# Side-chain changes in a minibinder directed at polynucleotide kinase

The target was polynucleotide kinase, possibly represented here by a single domain. Its binding site comprised a long strand near the C-terminus, an adjoining surface with several aromatic side chains, and a proline-containing loop.

Target sequence: MKIATWDIDGVIFLGEDLPGCTPRPNDFIITGRSFEEADETLEMLHERGIHNRVFFNPIPFHKKTRESSGIHKANTIIYLLRNGYDVVYHFEDDPIQEEIIEKMVPEIKVIRINHKNEIELENVRQGER

Starting binder, 63 residues: MKKKYKIKIEVIAPSIDEEDIEFVLDASTEGFEEFLDKHPNAELEITFDFKGKELTFIYSKEV

Backbone model:
């Protein structure tokens, strides 16, 4: 079965008031978020009905970089491939992490997602707040 | 109360075929439907840009 891996920030989470992508039930989530952030992150995902397995970054919050996050994600994808998962996509928003993953795991397709959001409010909720 | 969202989603990859497009659309549509469940007065105008090929969809819960 072909599966994908998904970044959280910029892919699944765009902010509380904006829709993001939703991974399919058998997909995995691989995030640069540290274990220190796990309880909050899982709560937010569960609120969205997202219960996919999440691979958190073992590097502490204050020490991680875009590069170390990309390496974490690439290593996790390699681990999944070695364990017989047919990973074919990784969804990412960071071009630095995309480049790292592509170099380390050339057999998968990294799909980079950019969201450009415009919100237009109708003037019908006068006096709120 | 009506709130309009205009979202452009750029999809960037070395190659994009029809299977890739379908995968991205399916994953995104689930998220849009979930968002509309929480925001029933919202209207989403979503434009996907697959390497210059634009597809626009309108999502809402209005009858």
């Amino acid at each position: 079965m072909k599966i994908a891996t998904w970044d959280i920030d910029g892919v699944i989470f765009l902010g509380e008031d904006l829709p993001g992508c939703t991974p399919r039930p058998n997909d995995f989530i691989i995030t640069g978020r540290s274990f220190e952030e796990a309880d909050e992150t899982l709560e937010m995902l569960h609120e969205r009905g997202i219960h996919n397995r999440v691979f958190f970054n073992p590097i502490p919050f204050h020490k991680k970089t875009r590069e170390s996050s990309g390496i974490h994600k690439a290593n996790t994808i390699i681990y999944l491939l070695r364990n017989g998962y047919d990973v074919v996509y990784h969804f990412e928003d960071d071009p630095i992490q995309e480049e790292i993953i592509e170099k380390m795991v050339p057999e998968i397709k990294v799909i980079r997602i950019n969201h450009k959001n415009e919100i237009e409010l109708e003037n019908v909720r006068q006096g709120e707040r | 109360m009506k709130k309009k969202y205009k979202i452009k989603i750029e999809v960037i990859a070395p190659s994009i075929d029809e299977e890739d497009i379908e995968f991205v659309l399916d994953a995104s549509t689930e998220g849009f439907e979930e968002f509309l469940d929480k925001h029933p007065n919202a209207e989403l105008e979503i434009t996907f840009d697959f390497k210059g090929k634009e597809l626009t969809f309108i999502y809402s819960k209005e009858v």

All structures and binding effects here were model predictions, and experiments might show otherwise.

In the starting model, the binder's first strand paired with the target's backbone from Arg112 to Glu118. Its first helix lay across target Tyr89, Phe91 and Trp6 and reached the loop around target Pro19. Each step was made from, and compared with, the best design so far, called the reference.

## Step 1: F35V

F35V was predicted to be about level with the reference in binding. Binder Phe35, in the helix, had rested against target Asp17, Leu18 and Pro19. Valine reached only Pro19, and binder Leu44 lost its contact with that proline. The ring's wider reach was apparently dispensable in this background, but the change was not kept.

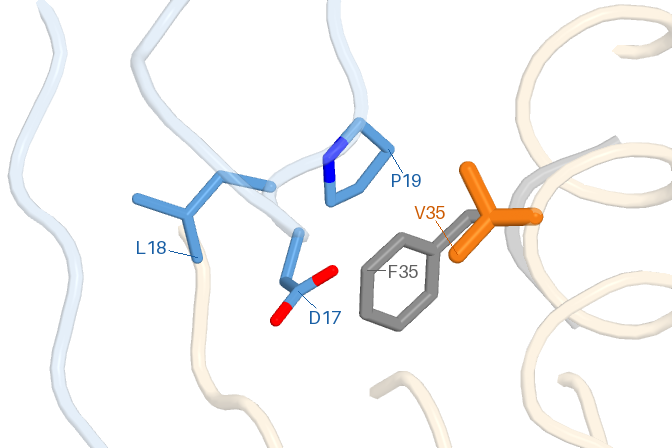
F35V is shown with the old side chain in gray, the new one in orange, and target Asp17, Leu18 and Pro19 in blue. These views use one predicted model apiece and draw its polar contacts as dashes; only those that persist from model to model count as bonds in the text.

## Step 2: I9M

For I9M, the computed verdict was an equivalent binder. Ile9, in the binder's first strand, had leaned on target His115, whereas the more flexible methionine only grazed target Cys21, Ile113, Asn114 and His115. Binder Lys4 gained a contact with target Glu120. Either nonpolar side chain seemed acceptable, and the reference stood.

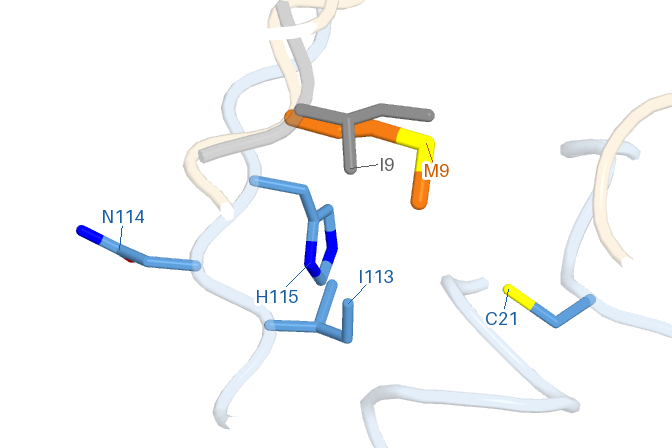
I9M is shown with target Cys21, Ile113, Asn114 and His115.

## Step 3: I12D + F23V + F35Q

The I12D + F23V + F35Q variant was predicted to bind less tightly than the reference and was dropped. Binder Ile12 had paired with and lain against target Arg112, Phe23 had covered target Ala4, Trp6, Arg24, Tyr89 and Phe91, and Phe35 had met the target loop. The variant could not be placed reliably, so its contacts were unknown. Removing so much nonpolar surface plausibly hurt, though no single change could be blamed.

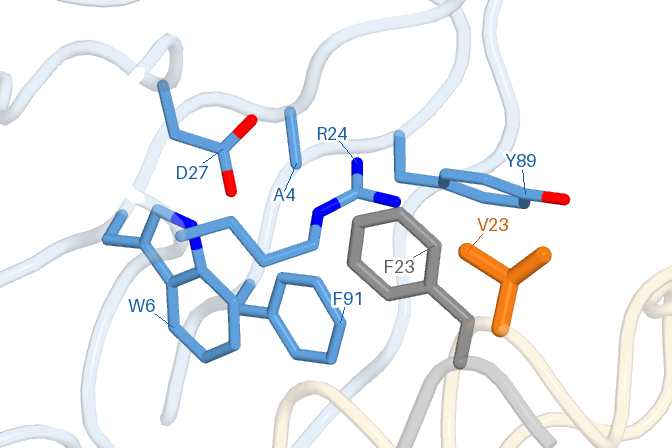
F23V is shown with target Ala4, Trp6, Arg24, Tyr89 and Phe91.

## Step 4: M1I + E10R

In terms of modelled binding, M1I + E10R made the binder inferior to the reference. Binder position 1 had no stable target contact in either form. Binder Glu10 had hydrogen-bonded to target Asn114 and lain against Lys116, but arginine held no lasting contact, and the binder sat differently. Repulsion from target Lys116 was one possible cause. Neither change was kept.

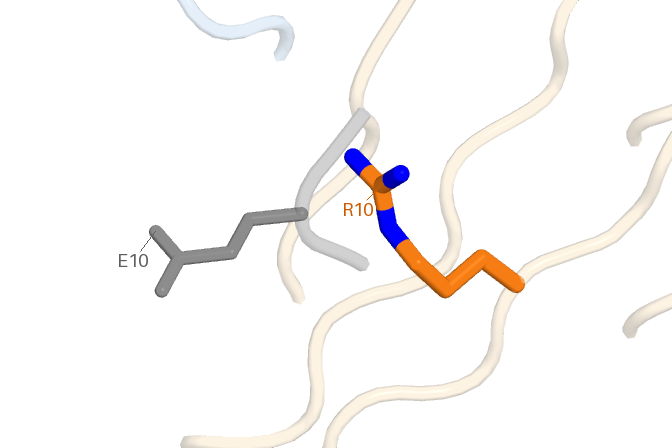
E10R is shown with the old binder laid onto the new pose and no target residue near enough to draw.

## Step 5: E19N

In the E19N variant, the predicted association with the target was stronger than in the reference. Glu19, in the binder helix, had formed a salt bridge with target Lys2, while asparagine merely brushed target Tyr89. Binder Ile7 and Leu44 also lost contact with target Pro19. These losses did not explain the gain, although exposed salt bridges often contribute little because water competes for both charges. This variant became the reference.

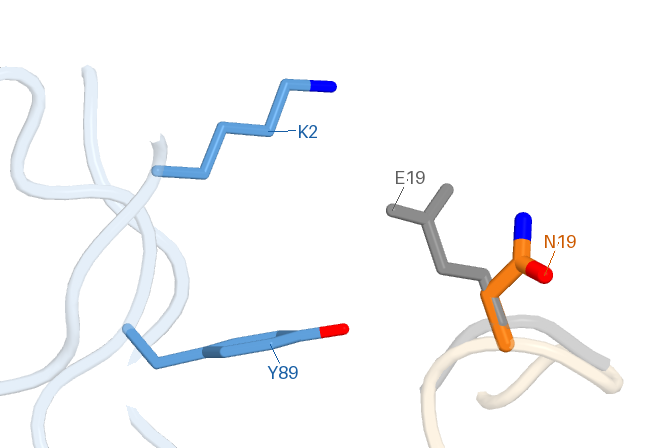
E19N is shown with target Lys2 and Tyr89.

## Step 6: D20W + V24I

When D20W + V24I was examined, predicted binding was diminished. Binder Asp20 had made a hydrogen bond to target Tyr89 and a salt bridge with target Lys109. Tryptophan made neither, lying instead against target Tyr89 and Ile111. Isoleucine at binder position 24 retained target Phe91 and added Trp6 and Ile113, while binder Ser15 lost its backbone hydrogen bond to target Lys109. The extra nonpolar contact seemingly failed to repay the polar losses, and the pair was discarded.

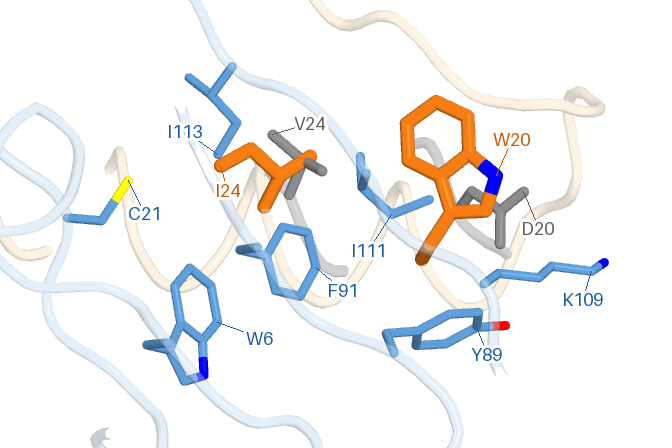
D20W + V24I is shown with target Trp6, Tyr89, Phe91, Lys109, Ile111 and Ile113.

## Step 7: D20E + D26Y + G31L

D20E + D26Y + G31L was predicted to give a looser complex than the reference and was not adopted. Binder Glu20 preserved the salt bridge with target Lys109 but not the hydrogen bond to Tyr89. Tyr26 replaced a salt bridge to target Arg24 with packing against target Pro23, Arg24 and Pro25. Leu31 pressed on target Pro19, Gly20 and Arg48, which glycine had scarcely reached, and binder Glu34 lost its salt bridge with that arginine. Added bulk along the helix may have disturbed its fit.

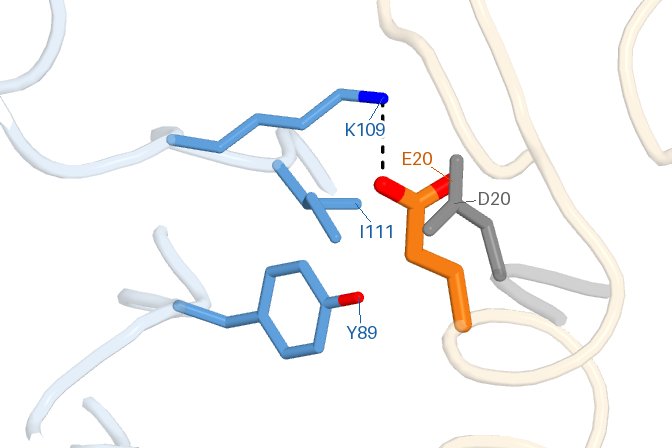
D20E is shown with target Tyr89, Lys109 and Ile111.

## Step 8: F23M + K38R

For F23M + K38R, the computed verdict was an improved binder. Binder Met23 kept the phenylalanine's contacts with target Trp6, Arg24, Tyr89 and Phe91, giving up only Ala4. Binder Lys38 had skimmed target Glu47, whereas arginine lay against target Arg48 despite their like charges. Binder Ile7 and Phe32 gained contact with target Pro19, although the salt bridge from binder Glu34 to target Arg48 disappeared.

Flexible methionine may have suited the aromatic patch, and arginines can stack on one another, but the two contributions were not separated. Both changes joined E19N in the reference.

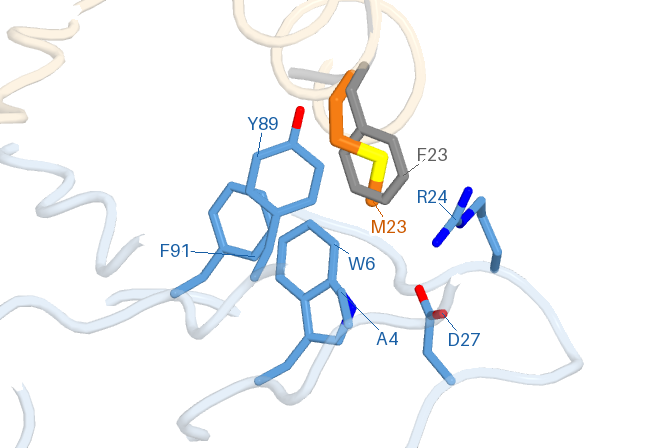
F23M is shown with target Ala4, Trp6, Arg24, Tyr89 and Phe91.

## Step 9: K2R + D20N + F35V

The K2R + D20N + F35V variant was predicted to bind far less tightly than the reference and was rejected. Binder Lys2 had paired with the backbone of target Glu122, Asp20 had engaged target Tyr89 and Lys109, and Phe35 had covered the target loop. No trustworthy placement emerged for the variant. Neutral asparagine cannot form aspartate's salt bridge, which offered one explanation. The other changes could also have contributed, since F35V had been tolerated only in an earlier background.

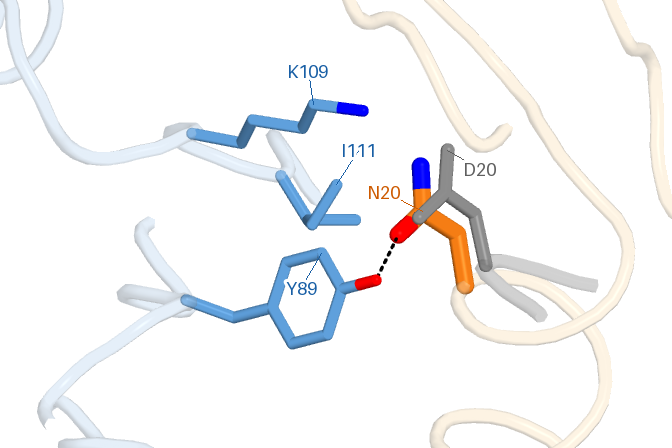
D20N is shown with target Tyr89, Lys109 and Ile111.

## Step 10: I7S + A13L + L44Q

In expected binding, I7S + A13L + L44Q left the binder far inferior to the reference, which was retained. Binder Ile7 and Leu44, on the first and second strands, had both touched target Pro19. Ser7 only grazed target Leu14 and Asn117, and Gln44 made no persistent contact. Binder Leu13 met target Ile111, as alanine had. The two polar replacements may have weakened the nonpolar cluster around the proline, or the binder's own core.

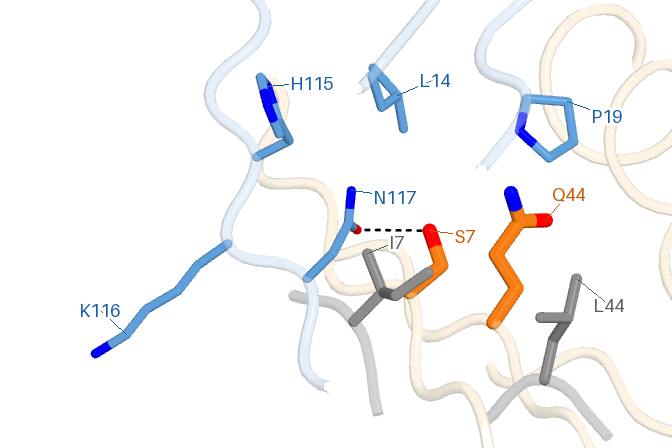
I7S + L44Q is shown with target Leu14, Pro19, His115, Lys116 and Asn117.

## Step 11: A27F

In the A27F variant, the modelled association was much weaker than in the reference. Binder Ala27 had sat against target Trp6 and shared a backbone hydrogen bond with target Thr22. Phenylalanine lost both interactions and contacted target Ala4, Arg24 and Phe91, while binder Met23 lost target Trp6, Arg24 and Phe91. The ring probably crowded out the methionine and prevented the helix from approaching closely. Alanine was kept.

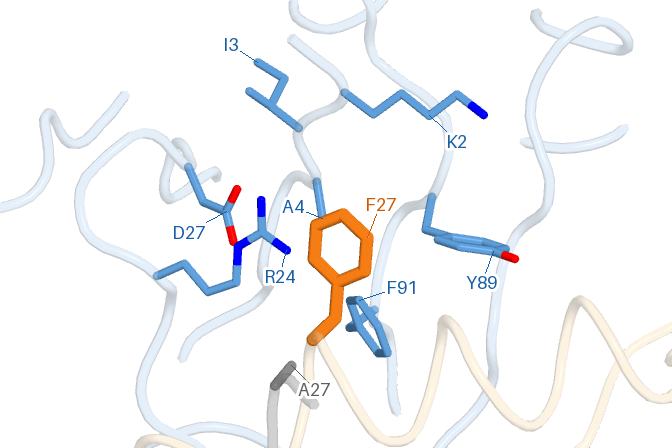
A27F is shown with target Ala4, Arg24, Tyr89 and Phe91, the old binder laid onto the new pose.

## Step 12: Y5D + E34R + F35G

With Y5D + E34R + F35G, predicted binding was greatly diminished. Binder Tyr5 had rested on target Ile119, but aspartate found no steady partner. Arg34 put a positive charge near target Arg48, where glutamate had packed, and Gly35 retained only a faint contact with target Pro19. The binder also took a different pose. Losing support on both strand and helix may have unseated it, and the changes were discarded.

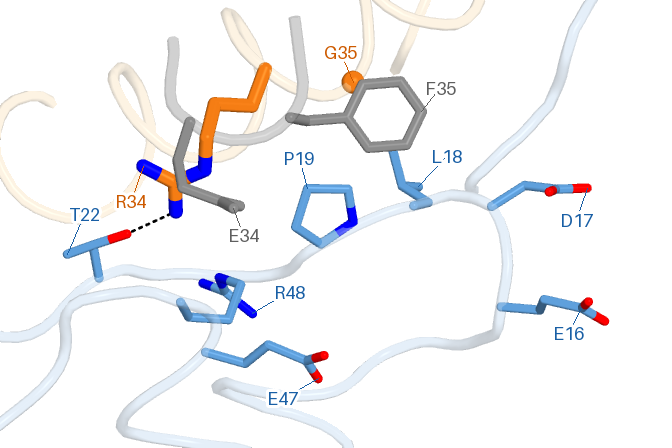
E34R + F35G is shown with target Asp17, Leu18, Pro19, Thr22 and Arg48.

## Step 13: E34K

E34K was predicted to be practically indistinguishable from the reference in binding and was not carried forward. Binder Glu34 had contacted target Arg48, whereas lysine lay against target Thr22. A positive residue was thus tolerated here, suggesting that charge reversal alone did not account for the previous step's result.

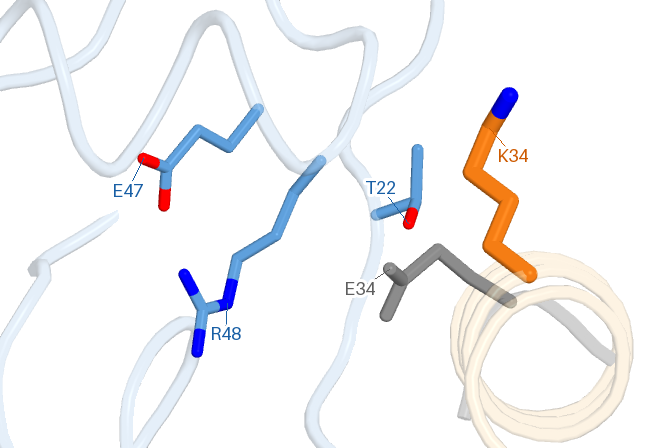
E34K is shown with target Thr22, Glu47 and Arg48.

## Step 14: I9V + S15P + E30D

For I9V + S15P + E30D, the computed verdict was a severely impaired binder. The binder's shorter Val9 and Asp30 hardly reached target His115 and Thr22, respectively, on which their predecessors had rested. Pro15, in the binder loop, kept a backbone hydrogen bond to target Lys109 but lacked the serine's additional one. Binder Asp20 also lost its salt bridge to that lysine. Shortened side chains and a stiffer loop could each have contributed, and the reference stood.

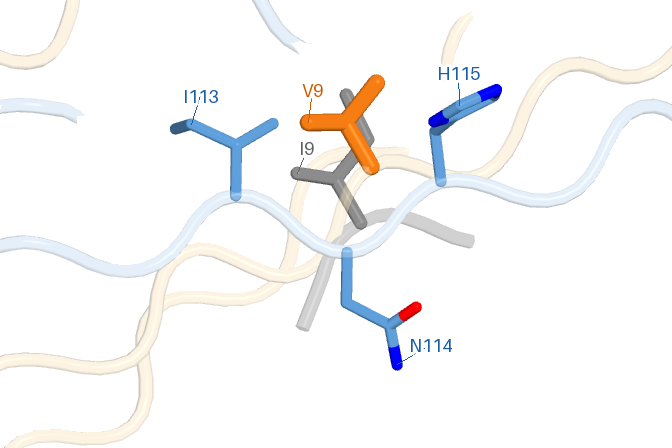
I9V is shown with target Ile113, Asn114 and His115.

## Step 15: F35I

The F35I variant was expected to bind much less tightly than the reference and was dropped. Isoleucine kept target Pro19 but lost the phenylalanine's contacts with Asp17 and Leu18. Binder Ile7, Phe32 and Leu44 all lost contact with the proline. Valine had shown similarly reduced reach without penalty in step 1, so the missing ring alone was an insufficient explanation. The wider disruption, or the altered background, may have made the difference.

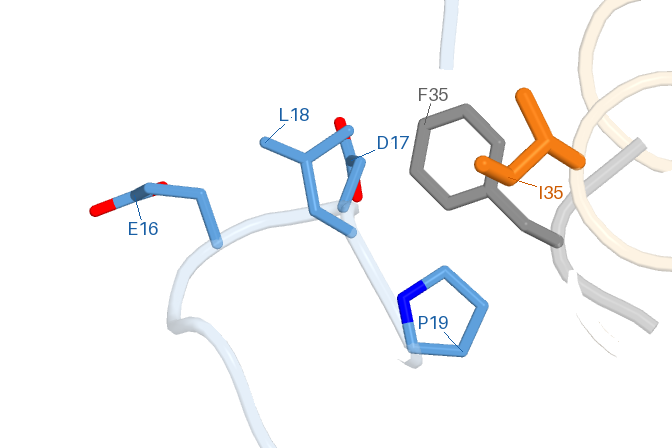
F35I is shown with target Glu16, Asp17, Leu18 and Pro19.

## Step 16: K3I + S28V + E30K

In terms of predicted binding, K3I + S28V + E30K made the binder superior to the reference, and all three changes were kept. Binder Lys3 had lain against target Ile119 and Leu121, which isoleucine only brushed. Val28, like serine, skimmed target Gly20 and Cys21, and Lys30 preserved the contact with target Thr22. Elsewhere, binder Met1 gained target Leu121 and binder Val11 gained target Ile113, while a hydrogen bond from binder Ser15 to target Lys109 was lost. These mixed shifts did not clearly explain the improvement.

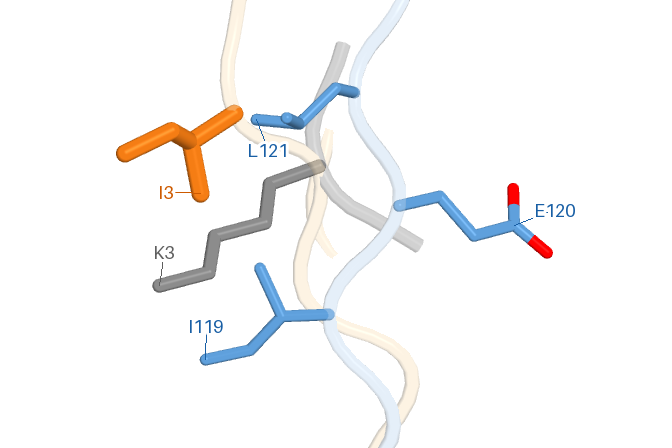
K3I is shown with target Ile119, Glu120 and Leu121, the old binder laid onto the new pose.

## Step 17: V24L

In the V24L variant, the computed association was far weaker than in the reference, so valine stayed. Binder Val24 had touched target Phe91, and leucine reached target Ile113 as well. However, binder Val11 lost its contact with that isoleucine, and binder Ser15 lost its packing and backbone hydrogen bond with target Lys109. The larger side chain may have wedged the neighbouring strand and loop away from the target.

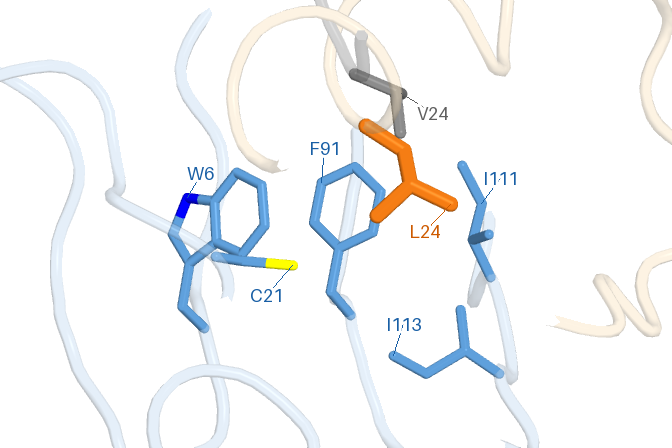
V24L is shown with target Trp6, Cys21, Phe91, Ile111 and Ile113.

## Resulting design: K3I + E19N + F23M + S28V + E30K + K38R

The best design came from step 16. It was predicted to bind far better than the start, and its interface was modelled with confidence.

Final sequence: MKIKYKIKIEVIAPSIDENDIEMVLDAVTKGFEEFLDRHPNAELEITFDFKGKELTFIYSKEV

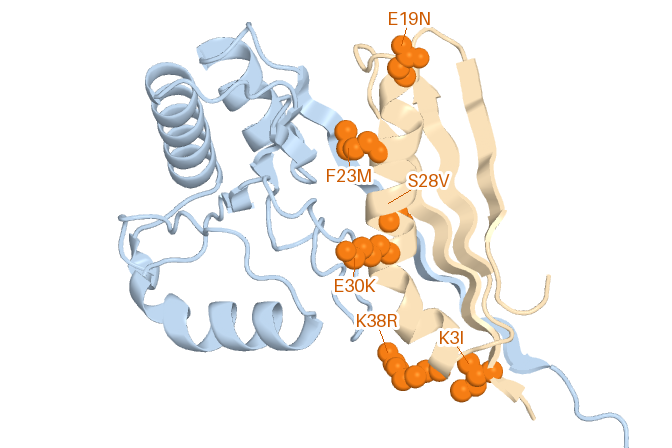
The whole final complex is shown with the target in pale blue, the binder in pale orange, and side chains that differ from the start as orange spheres.

## What the predictions favored

The predictions favored a binder strand whose even positions from 2 to 12 paired with the target backbone from Glu122 to Arg112. Largely nonpolar side chains at binder positions 5, 7, 9, 11 and 12 supported this pairing, and Glu10 added a hydrogen bond to target Asn114.

On the binder helix, the favored arrangement had neutral Asn19, then Asp20 hydrogen-bonded to target Tyr89 and paired with a target lysine (Lys109 earlier, Lys2 finally). Flexible, nonpolar Met23, compact Val24 and small Ala27 fitted the target's aromatic patch, while Phe32 and Phe35 covered the loop around target Pro19. Binder position 34 accepted glutamate or lysine.

Single changes argued most directly against extra bulk at binder positions 24 and 27 and against isoleucine at 35. Combined changes suggested, less conclusively, avoiding replacement of Asp20, arginine at 10, proline at 15, and polar residues at 7 and 44. Larger side chains often gained contacts of their own while their neighbours lost others, and the predictions generally favored preserving the close fit of strand and helix together.